# A nanobody against a helical site on an Amycolatopsis protein

A phenylalanine, next in sequence to a tryptophan, offers its aromatic ring to the binder from a mostly helical surface otherwise rich in charged and polar side chains. The target is a sugar ABC transporter substrate-binding protein from Amycolatopsis, possibly a single domain of it, and the binder is a 118-residue nanobody. All structures and binding outcomes here are computed, not measured.

Target sequence: MLQAQGPTFLPLTADAAARIGASTVLSRAAEADETANACWTSLLAGCSSAARWGLDTRLRRLSEATSVYVGTRWWFSEGSAHRRRVANAQTCIEEAVTEGDGQEFAKAFMGYDHAMACAVVAAGQGHDRHRRS

Starting nanobody: EVQLVESGGGLVQPGGSLRLSCAASGYTIIGSDMGWYRQAPGKGREFVAAISSEGNTSYADSVKGRFTISRDNSKNTVYLQMNSLRAEDTAVYYCAAIDYSNPLKEYWGQGTQVTVSS

Backbone model:
Amino acid sequence: MLQAQGPTFLPLTADAAARIGASTVLSRAAEADETANACWTSLLAGCSSAARWGLDTRLRRLSEATSVYVGTRWWFSEGSAHRRRVANAQTCIEEAVTEGDGQEFAKAFMGYDHAMACAVVAAGQGHDRHRRS
Amino acid sequence: EVQLVESGGGLVQPGGSLRLSCAASGYTIIGSDMGWYRQAPGKGREFVAAISSEGNTSYADSVKGRFTISRDNSKNTVYLQMNSLRAEDTAVYYCAAIDYSNPLKEYWGQGTQVTVSS
């Protein structure tokens, strides 16, 4: 963990953000990854979710940055299926934190990273369409 | 229960003005992106205006320079000032929100009718 120079919990999302050139999305993904590592460490140590509110803030900022990148209406329209998948994955993370289960937290975060990365890729396509018009 | 309730619609002559309000209850809009959409009879819902949680605005080309979106977080309300109204602005206007709290959510109002006719 200490030698991880790239993201541990959000590698797919970070890669997607970098590939589409969404620097703010990438920055928010890095912040969320750092906080996820802290939360995971606390769960493995048997500590209750003291870092939980920090994680919620970081995940919120990542979703907001995606909206800023592609346009505020995207989550309502072209991104609505992605919004639902991201929301479901967020619920799985919350459940793992509530249960104090570090293994389940890591598994849930893999699902979130997949969902959020797909959303970021699709947002890149939507951003390109709106720019071309 | 979260609700978005639009008001301020009505009948107005071409060139007139209306101010729409959207009051939110059951949550605070501070962390949300807010928007206005409209739907004319027999047509799809179209984007009108949006304002981000940070106050950045965007508009459909057809309303730029005539409509202004604003938010008052202390009143938990979003506004659409509509000036220089035209017949083609006739529609049901819907308030919408993206709530970025986890999990990510969307909300829609029931709409308010705006009719522009002589």
């Amino acid at each position: 963990m200490l030698q991880a120079q790239g993201p541990t919990f959000l590698p797919l999302t970070a890669d997607a953000a970098a590939r589409i050139g969404a620097s703010t999305v990438l920055s928010r993904a890095a912040e969320a990854d750092e906080t996820a590592n802290a939360c995971w460490t606390s769960l493995l140590a048997g500590c209750s979710s003291a870092a939980r509110w920090g994680l919620d803030t970081r995940l919120r900022r990542l979703s907001e940055a995606t909206s800023v990148y592609v346009g505020t209406r995207w989550w309502f329209s072209e991104g609505s299926a992605h919004r639902r998948r991201v929301a479901n994955a967020q619920t799985c993370i919350e459940e793992a934190v509530t249960e104090g289960d570090g293994q389940e937290f890591a598994k849930a975060f893999m699902g979130y990273d997949h969902a959020m990365a797909c959303a970021v890729v699709a947002a890149g396509q939507g951003h390109d369409r709106h720019r071309r018009s | 229960e979260v609700q978005l309730v639009e008001s301020g619609g009505g009948l107005v002559q071409p060139g007139g003005s209306l101010r729409l309000s959207c009051a939110a209850s059951g949550y605070t809009i501070i962390g949300s992106d807010m928007g206005w959409y409209r739907q004319a009879p027999g047509k799809g819902r179209e984007f009108v205006a949006a304002i981000s949680s940070e106050g950045n605005t965007s508009y459909a080309d057809s309303v730029k320079g005539r409509f202004t979106i604003s938010r008052d977080n202390s009143k938990n309300t979003v506004y659409l000032q509509m000036n220089s109204l035209r017949a083609e602005d006739t529609a049901v206007y819907y308030c919408a929100a993206i709530d970025y709290s986890n999990p990510l959510k969307e909300y829609w109002g029931q709409g308010t009718q705006v009719t522009v006719s002589s």

Residues are numbered sequentially along each chain, not by an antibody scheme. The phenylalanine is target F76, and the starting binder meets it with A96, I98 and W108. Binder Y100 lies along target R60, S63, E64 and W75, while binder E106 forms a salt bridge with target R83. Each round edits the best design so far, called the reference, and is compared with it.

## CDR3 and its neighbours

Round 1 makes the edits T28→S, P103→A and L104→G. Binder T28, in CDR1, has no lasting contact with the target. In CDR3, P103 rests on target A87, while L104 lies against target W75 and R83 and hydrogen-bonds through its backbone to Q90.

The binder bearing these edits is predicted to engage the target far more tightly than the starting design does, and it becomes the reference. S28 remains out of contact, A103 meets target Q90, and G104 only grazes A87. The whole pose shifts: binder D33, Y37 and F47 gain contacts with target F76, while A96 leaves it, D33 leaves T72 and I98 leaves W75. A smaller, more flexible loop may let the nanobody settle better around F76, though no single edit can be credited.

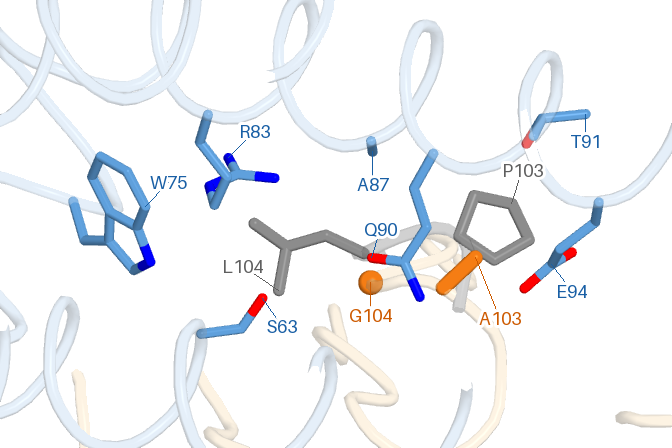
L104→G and P103→A near target W75, R83, A87 and Q90, with old side chains in gray, new ones in orange and target residues in blue. Throughout, dashed lines are the polar contacts of just the one model drawn; the description keeps to bonds found in a majority of the models.

Round 2 combines A50→G, I98→W and G104→Y. Binder A50, in CDR2, sits against target T72 and F76, I98 against F76 and R83, and G104 at the edge of A87.

The edits may render the binder far less potent at binding in the model, so the reference stays. No reliable pose emerges. Large rings at 98 and 104 could crowd the interface, and glycine at 50 removes a methyl group from beside F76, but these effects cannot be separated.

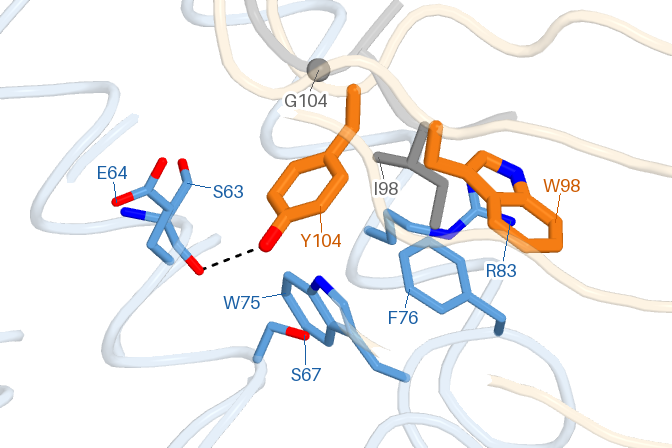
G104→Y and I98→W with target S67, W75, F76 and R83.

Round 3 tries Y100→D and S101→A in CDR3. The tyrosine lies along target R60, S63 and E64 and hydrogen-bonds to W75, whereas the serine just brushes R60.

In silico, the pair should lower affinity sharply, and it is set aside. The variant's placement is uncertain. Aspartate probably cannot replace the ring's broad surface or reach W75, and it would bring negative charge near target E64. The alanine may also contribute.

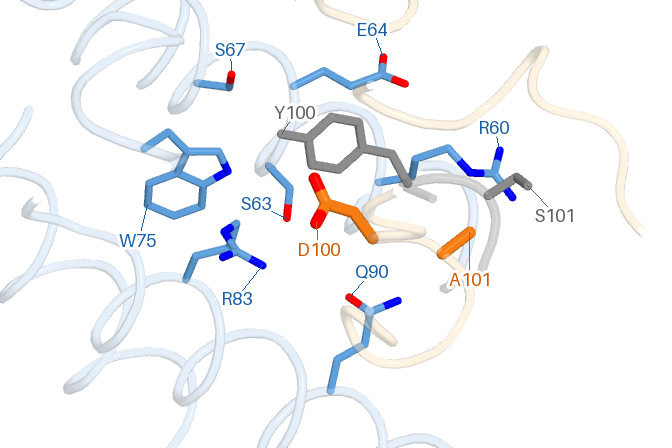
Y100→D and S101→A beside target R60, S63, E64 and W75.

## The charged flanks

Round 4 makes the single edit G31→D in CDR1, where the glycine has only a glancing contact with target E64.

The binder bearing D31 is predicted to engage the target more tightly than the reference does, and takes its place. The aspartate leans on target R60 and forms a salt bridge with it, although it also comes near the like-charged E64. Reaching R60 with a side chain apparently outweighs that repulsion.

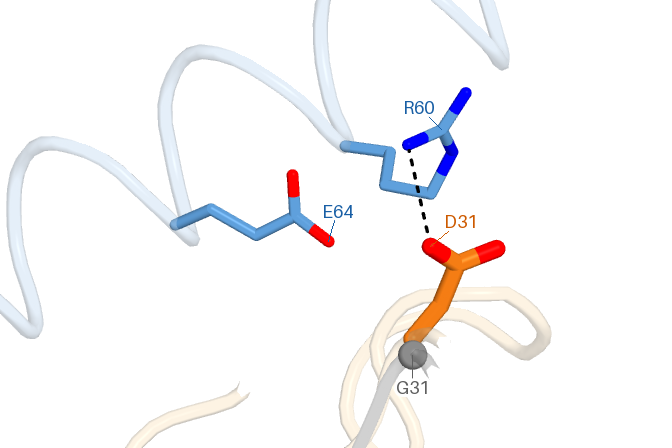
G31→D next to target R60 and E64.

Round 5 shortens a CDR3 side chain with E106→D. The glutamate forms salt bridges with target R83 and R84.

This edit is expected to render the binder far less potent at binding, and E106 is retained. Aspartate keeps the bridge to R84 but loses R83. Since the charge is unchanged, the likely cause is reach: glutamate's extra methylene lets its carboxylate serve both arginines.

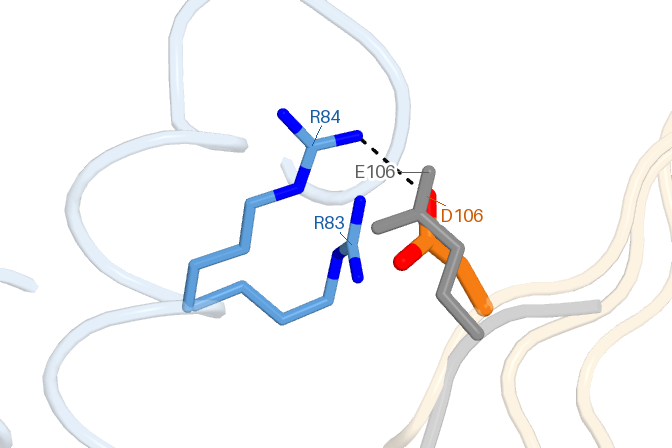
E106→D facing target R83 and R84.

## The surface around target T72 and F76

Round 6 introduces G35→R at the end of CDR1, where the glycine makes marginal contact with target F76.

In silico, the edit should lower affinity greatly, and it is dropped. The model cannot place this variant with confidence. Arginine would put a charge beside an aromatic ring, in a spot that probably offers little water and no acidic partner.

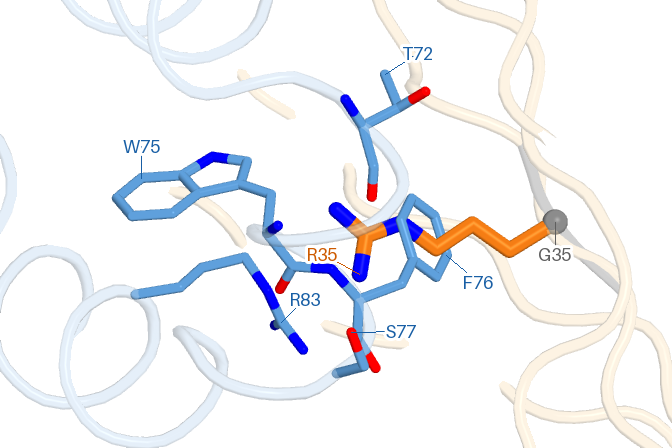
G35→R laid onto the earlier design's pose, near target T72, W75 and F76.

Round 7 brings together I51→P, S58→L and E106→N. In CDR2, I51 skims target T72, while S58 hydrogen-bonds to T72 and to the backbone of R73, against which it also rests. Binder E106 pairs with target R83 and R84.

The binder bearing these edits is predicted to engage the target far less tightly than the reference does, and is not kept. It has no dependable pose. Leucine lacks the serine's hydroxyl, asparagine lacks the glutamate's charge, and proline may distort the strand leading into CDR2. Any of these could account for the loss.

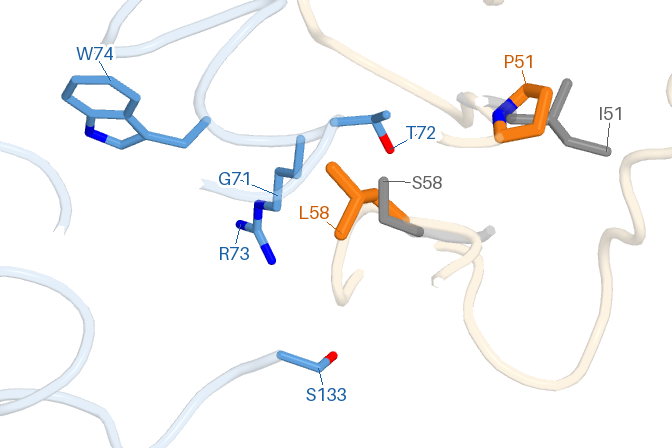
S58→L and I51→P laid onto the earlier design's pose, beside target G71, T72 and R73.

## CDR3 along the helices

Round 8 pairs I98→L with A103→G. The isoleucine contacts target F76 and R83, and the alanine contacts Q90.

Together they may render the binder far less potent at binding, according to the prediction, and the reference stands. L98 keeps the old partners and adds target W75, while G103 only brushes A87 and Q90. Elsewhere, binder F47 and A50 lose F76 and S58 loses its hydrogen bond to T72. In exchange, D33 regains T72, A96 regains F76 and Y100 hydrogen-bonds to S67, as in the starting design. Even conservative edits seem able to reseat the nanobody, but the contacts do not fully explain so large a drop.

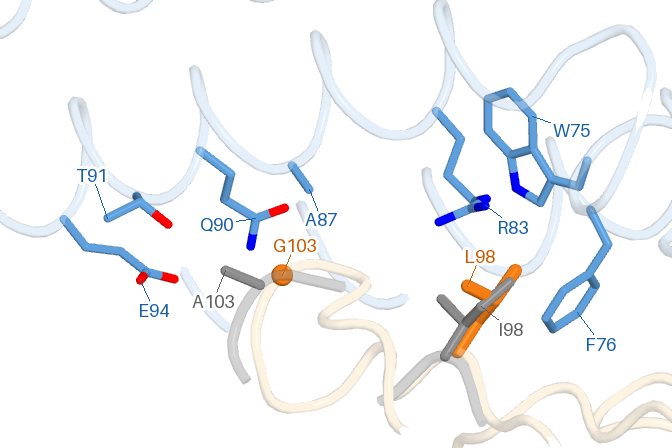
I98→L and A103→G with target W75, F76, R83, A87 and Q90.

Round 9 tests S101→D and G104→P. Both old residues make only light contact, the serine with target R60 and the glycine with A87.

In silico, these edits should lower affinity steeply, so neither is carried forward. No trustworthy pose is available to explain why. Proline may forbid a backbone shape that glycine allows, in which case a residue with little contact could still matter to the loop.

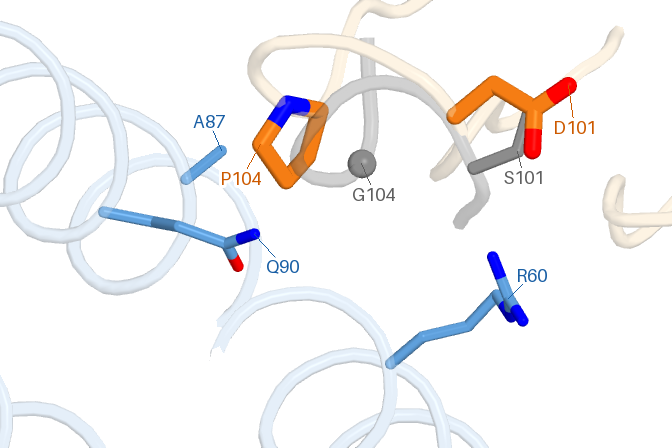
G104→P and S101→D near target R60, A87 and Q90.

Round 10 makes A50→S, Y100→E and A103→I. Binder A50 touches target T72 and F76, Y100 spans R60, S63 and E64 while hydrogen-bonding to W75, and A103 touches Q90.

The binder bearing this set is predicted to engage the target far less tightly than the reference does, and is discarded. Its position on the target is unresolved. As in round 3, an acid replaces the ring near target E64, but a polar group at 50 or a branched side chain at 103 could also be responsible.

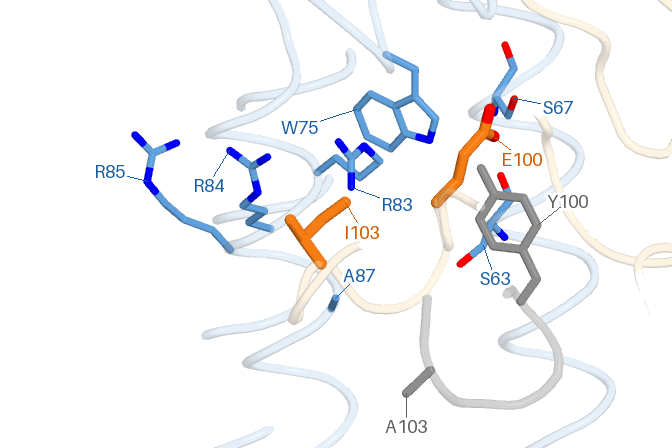
A103→I and Y100→E laid onto the earlier design's pose, with target S63, W75, R83 and A87.

Round 11 applies Y100→L, S101→R and A103→F. These replace the tyrosine that hydrogen-bonds to target W75, the serine at the fringe of R60 and the alanine against Q90.

The combination is expected to render the binder far less potent at binding, leaving the reference unchanged. Again the pose is uncertain. Leucine has neither ring nor hydroxyl, arginine could repel target R60, and phenylalanine may not fit beside Q90. Each replacement of Y100 so far accompanies a large predicted loss, though always alongside other edits.

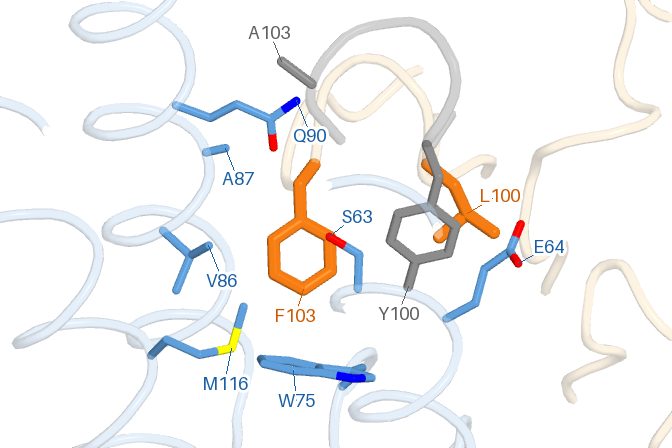
A103→F and Y100→L among target S63, E64, W75, A87 and Q90.

## Positions facing target F76, R60 and S67

Round 12 makes A50→W and I98→W. Both old side chains touch target F76, with A50 also on T72 and I98 also on R83.

In silico, the tryptophans should lower affinity markedly, and they are not adopted. The model settles on no convincing arrangement. These positions already reach F76, so large indole rings probably have too little room. I98→W also appears in round 2, but neither round isolates it.

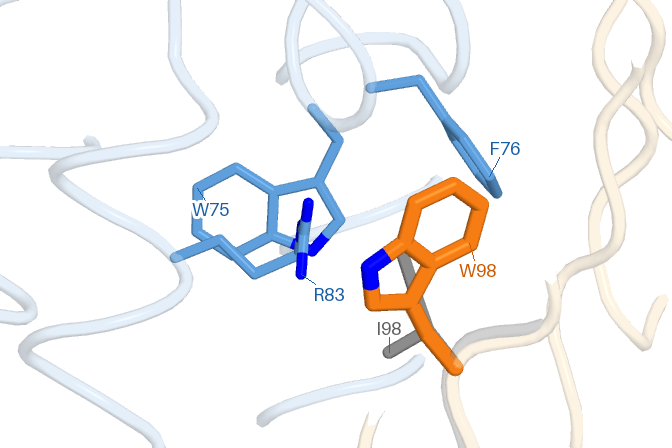
I98→W laid onto the earlier design's pose, by target W75, F76 and R83.

Round 13 combines D31→W with T57→P. Binder D31 rests on target R60 and forms a salt bridge with it, close to the like-charged E64. T57, in CDR2, has no persistent target contact.

The binder bearing these edits is predicted to engage the target more tightly than the reference does, and becomes the new reference. W31 lies against R60, with both the salt bridge and the repulsion from E64 gone. An indole can make a favorable cation–π interaction with arginine, and contact with R60 is what D31 and W31 share. P57 stays off the target but might stiffen CDR2, so the gain belongs to the pair.

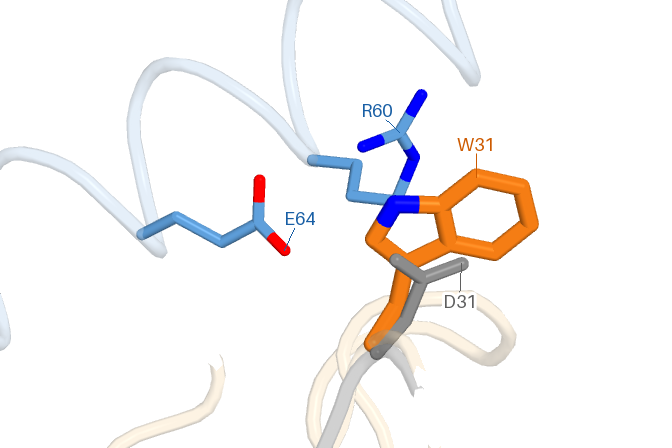
D31→W beside target R60 and E64.

Round 14 makes the single edit G35→F, replacing the glycine that grazes target F76.

The edit may leave the binder about equally potent at binding in the model, and the reference keeps its glycine. F35 lies against target T72 and F76. Binder D33 gains T72, A96 gains F76 and Y100 hydrogen-bonds to S67, but D33, Y37 and F47 give up contacts with F76. The ring appears to trade one set of contacts for another. Since this much bulk is tolerated, the arginine of round 6 probably suffers from its charge or shape more than its size.

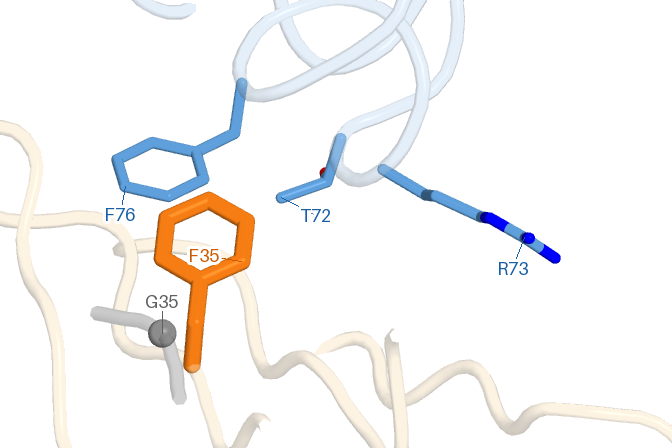
G35→F with target T72, R73 and F76.

Round 15 tries D33→Y and A103→S. Binder D33, in CDR1, hydrogen-bonds to target S67 and touches F76, while A103 rests on Q90.

In silico, the pair should lower affinity substantially, and the reference holds. No credible pose results. Tyrosine may be too long to preserve the bond to S67 without crowding F76, although the serine could share responsibility.

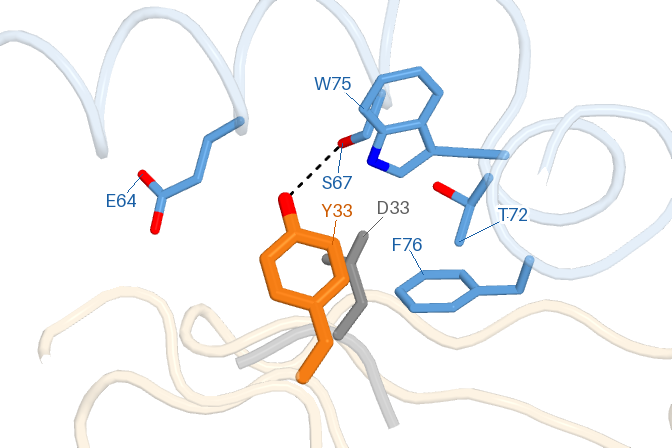
D33→Y near target E64, S67, T72 and F76.

## The assembled interface

The best design overall comes from round 13. It carries T28→S, G31→W, T57→P, P103→A and L104→G, has a confidently modelled interface, and is predicted to bind far better than the starting nanobody.

Final sequence: EVQLVESGGGLVQPGGSLRLSCAASGYSIIWSDMGWYRQAPGKGREFVAAISSEGNPSYADSVKGRFTISRDNSKNTVYLQMNSLRAEDTAVYYCAAIDYSNAGKEYWGQGTQVTVSS

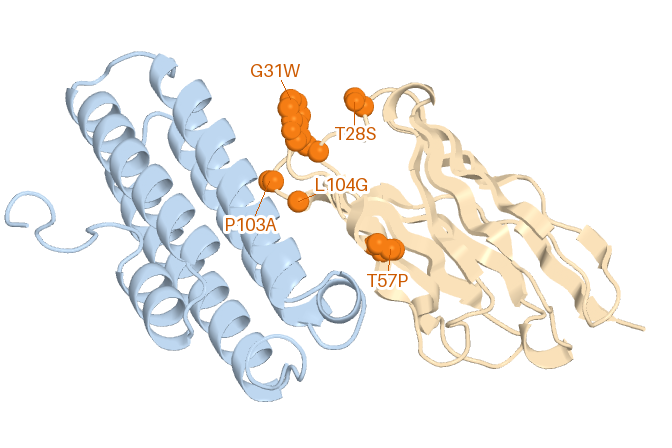
The whole final complex, with the target in pale blue, the binder in pale orange and side chains that differ from the start as orange spheres.

## What the target asks of a binder

The predictions favor enclosing target F76 with binder D33, Y37, F47, A50 and I98, keeping alanine at 50 and isoleucine at 98. Position 35 accepts glycine or phenylalanine, but arginine is disfavored. Short polar side chains supply hydrogen bonds nearby: binder D33 to target S67, S53 to E64, and S58 to T72 and the R73 backbone. Target R73 also hydrogen-bonds to the backbone of binder Y59 and forms a salt bridge with D61, despite the like-charged binder K64 close by.

On the flanks, the predictions favor a side chain at 31 that reaches target R60, either aspartate or, in the best design, tryptophan. At 106 they favor glutamate, which is long enough to pair with both R83 and R84. In CDR3 they favor tyrosine at 100, against target S63 and E64 and hydrogen-bonded to W75, with a compact alanine and glycine at 103 and 104.

The clearest edits to avoid are a shorter acid at 106 and an arginine at 35. On the weaker evidence of combined edits, the predictions also discourage replacing Y100, adding bulk at 33, 50, 98, 103 or 104, and placing proline at 51 or 104.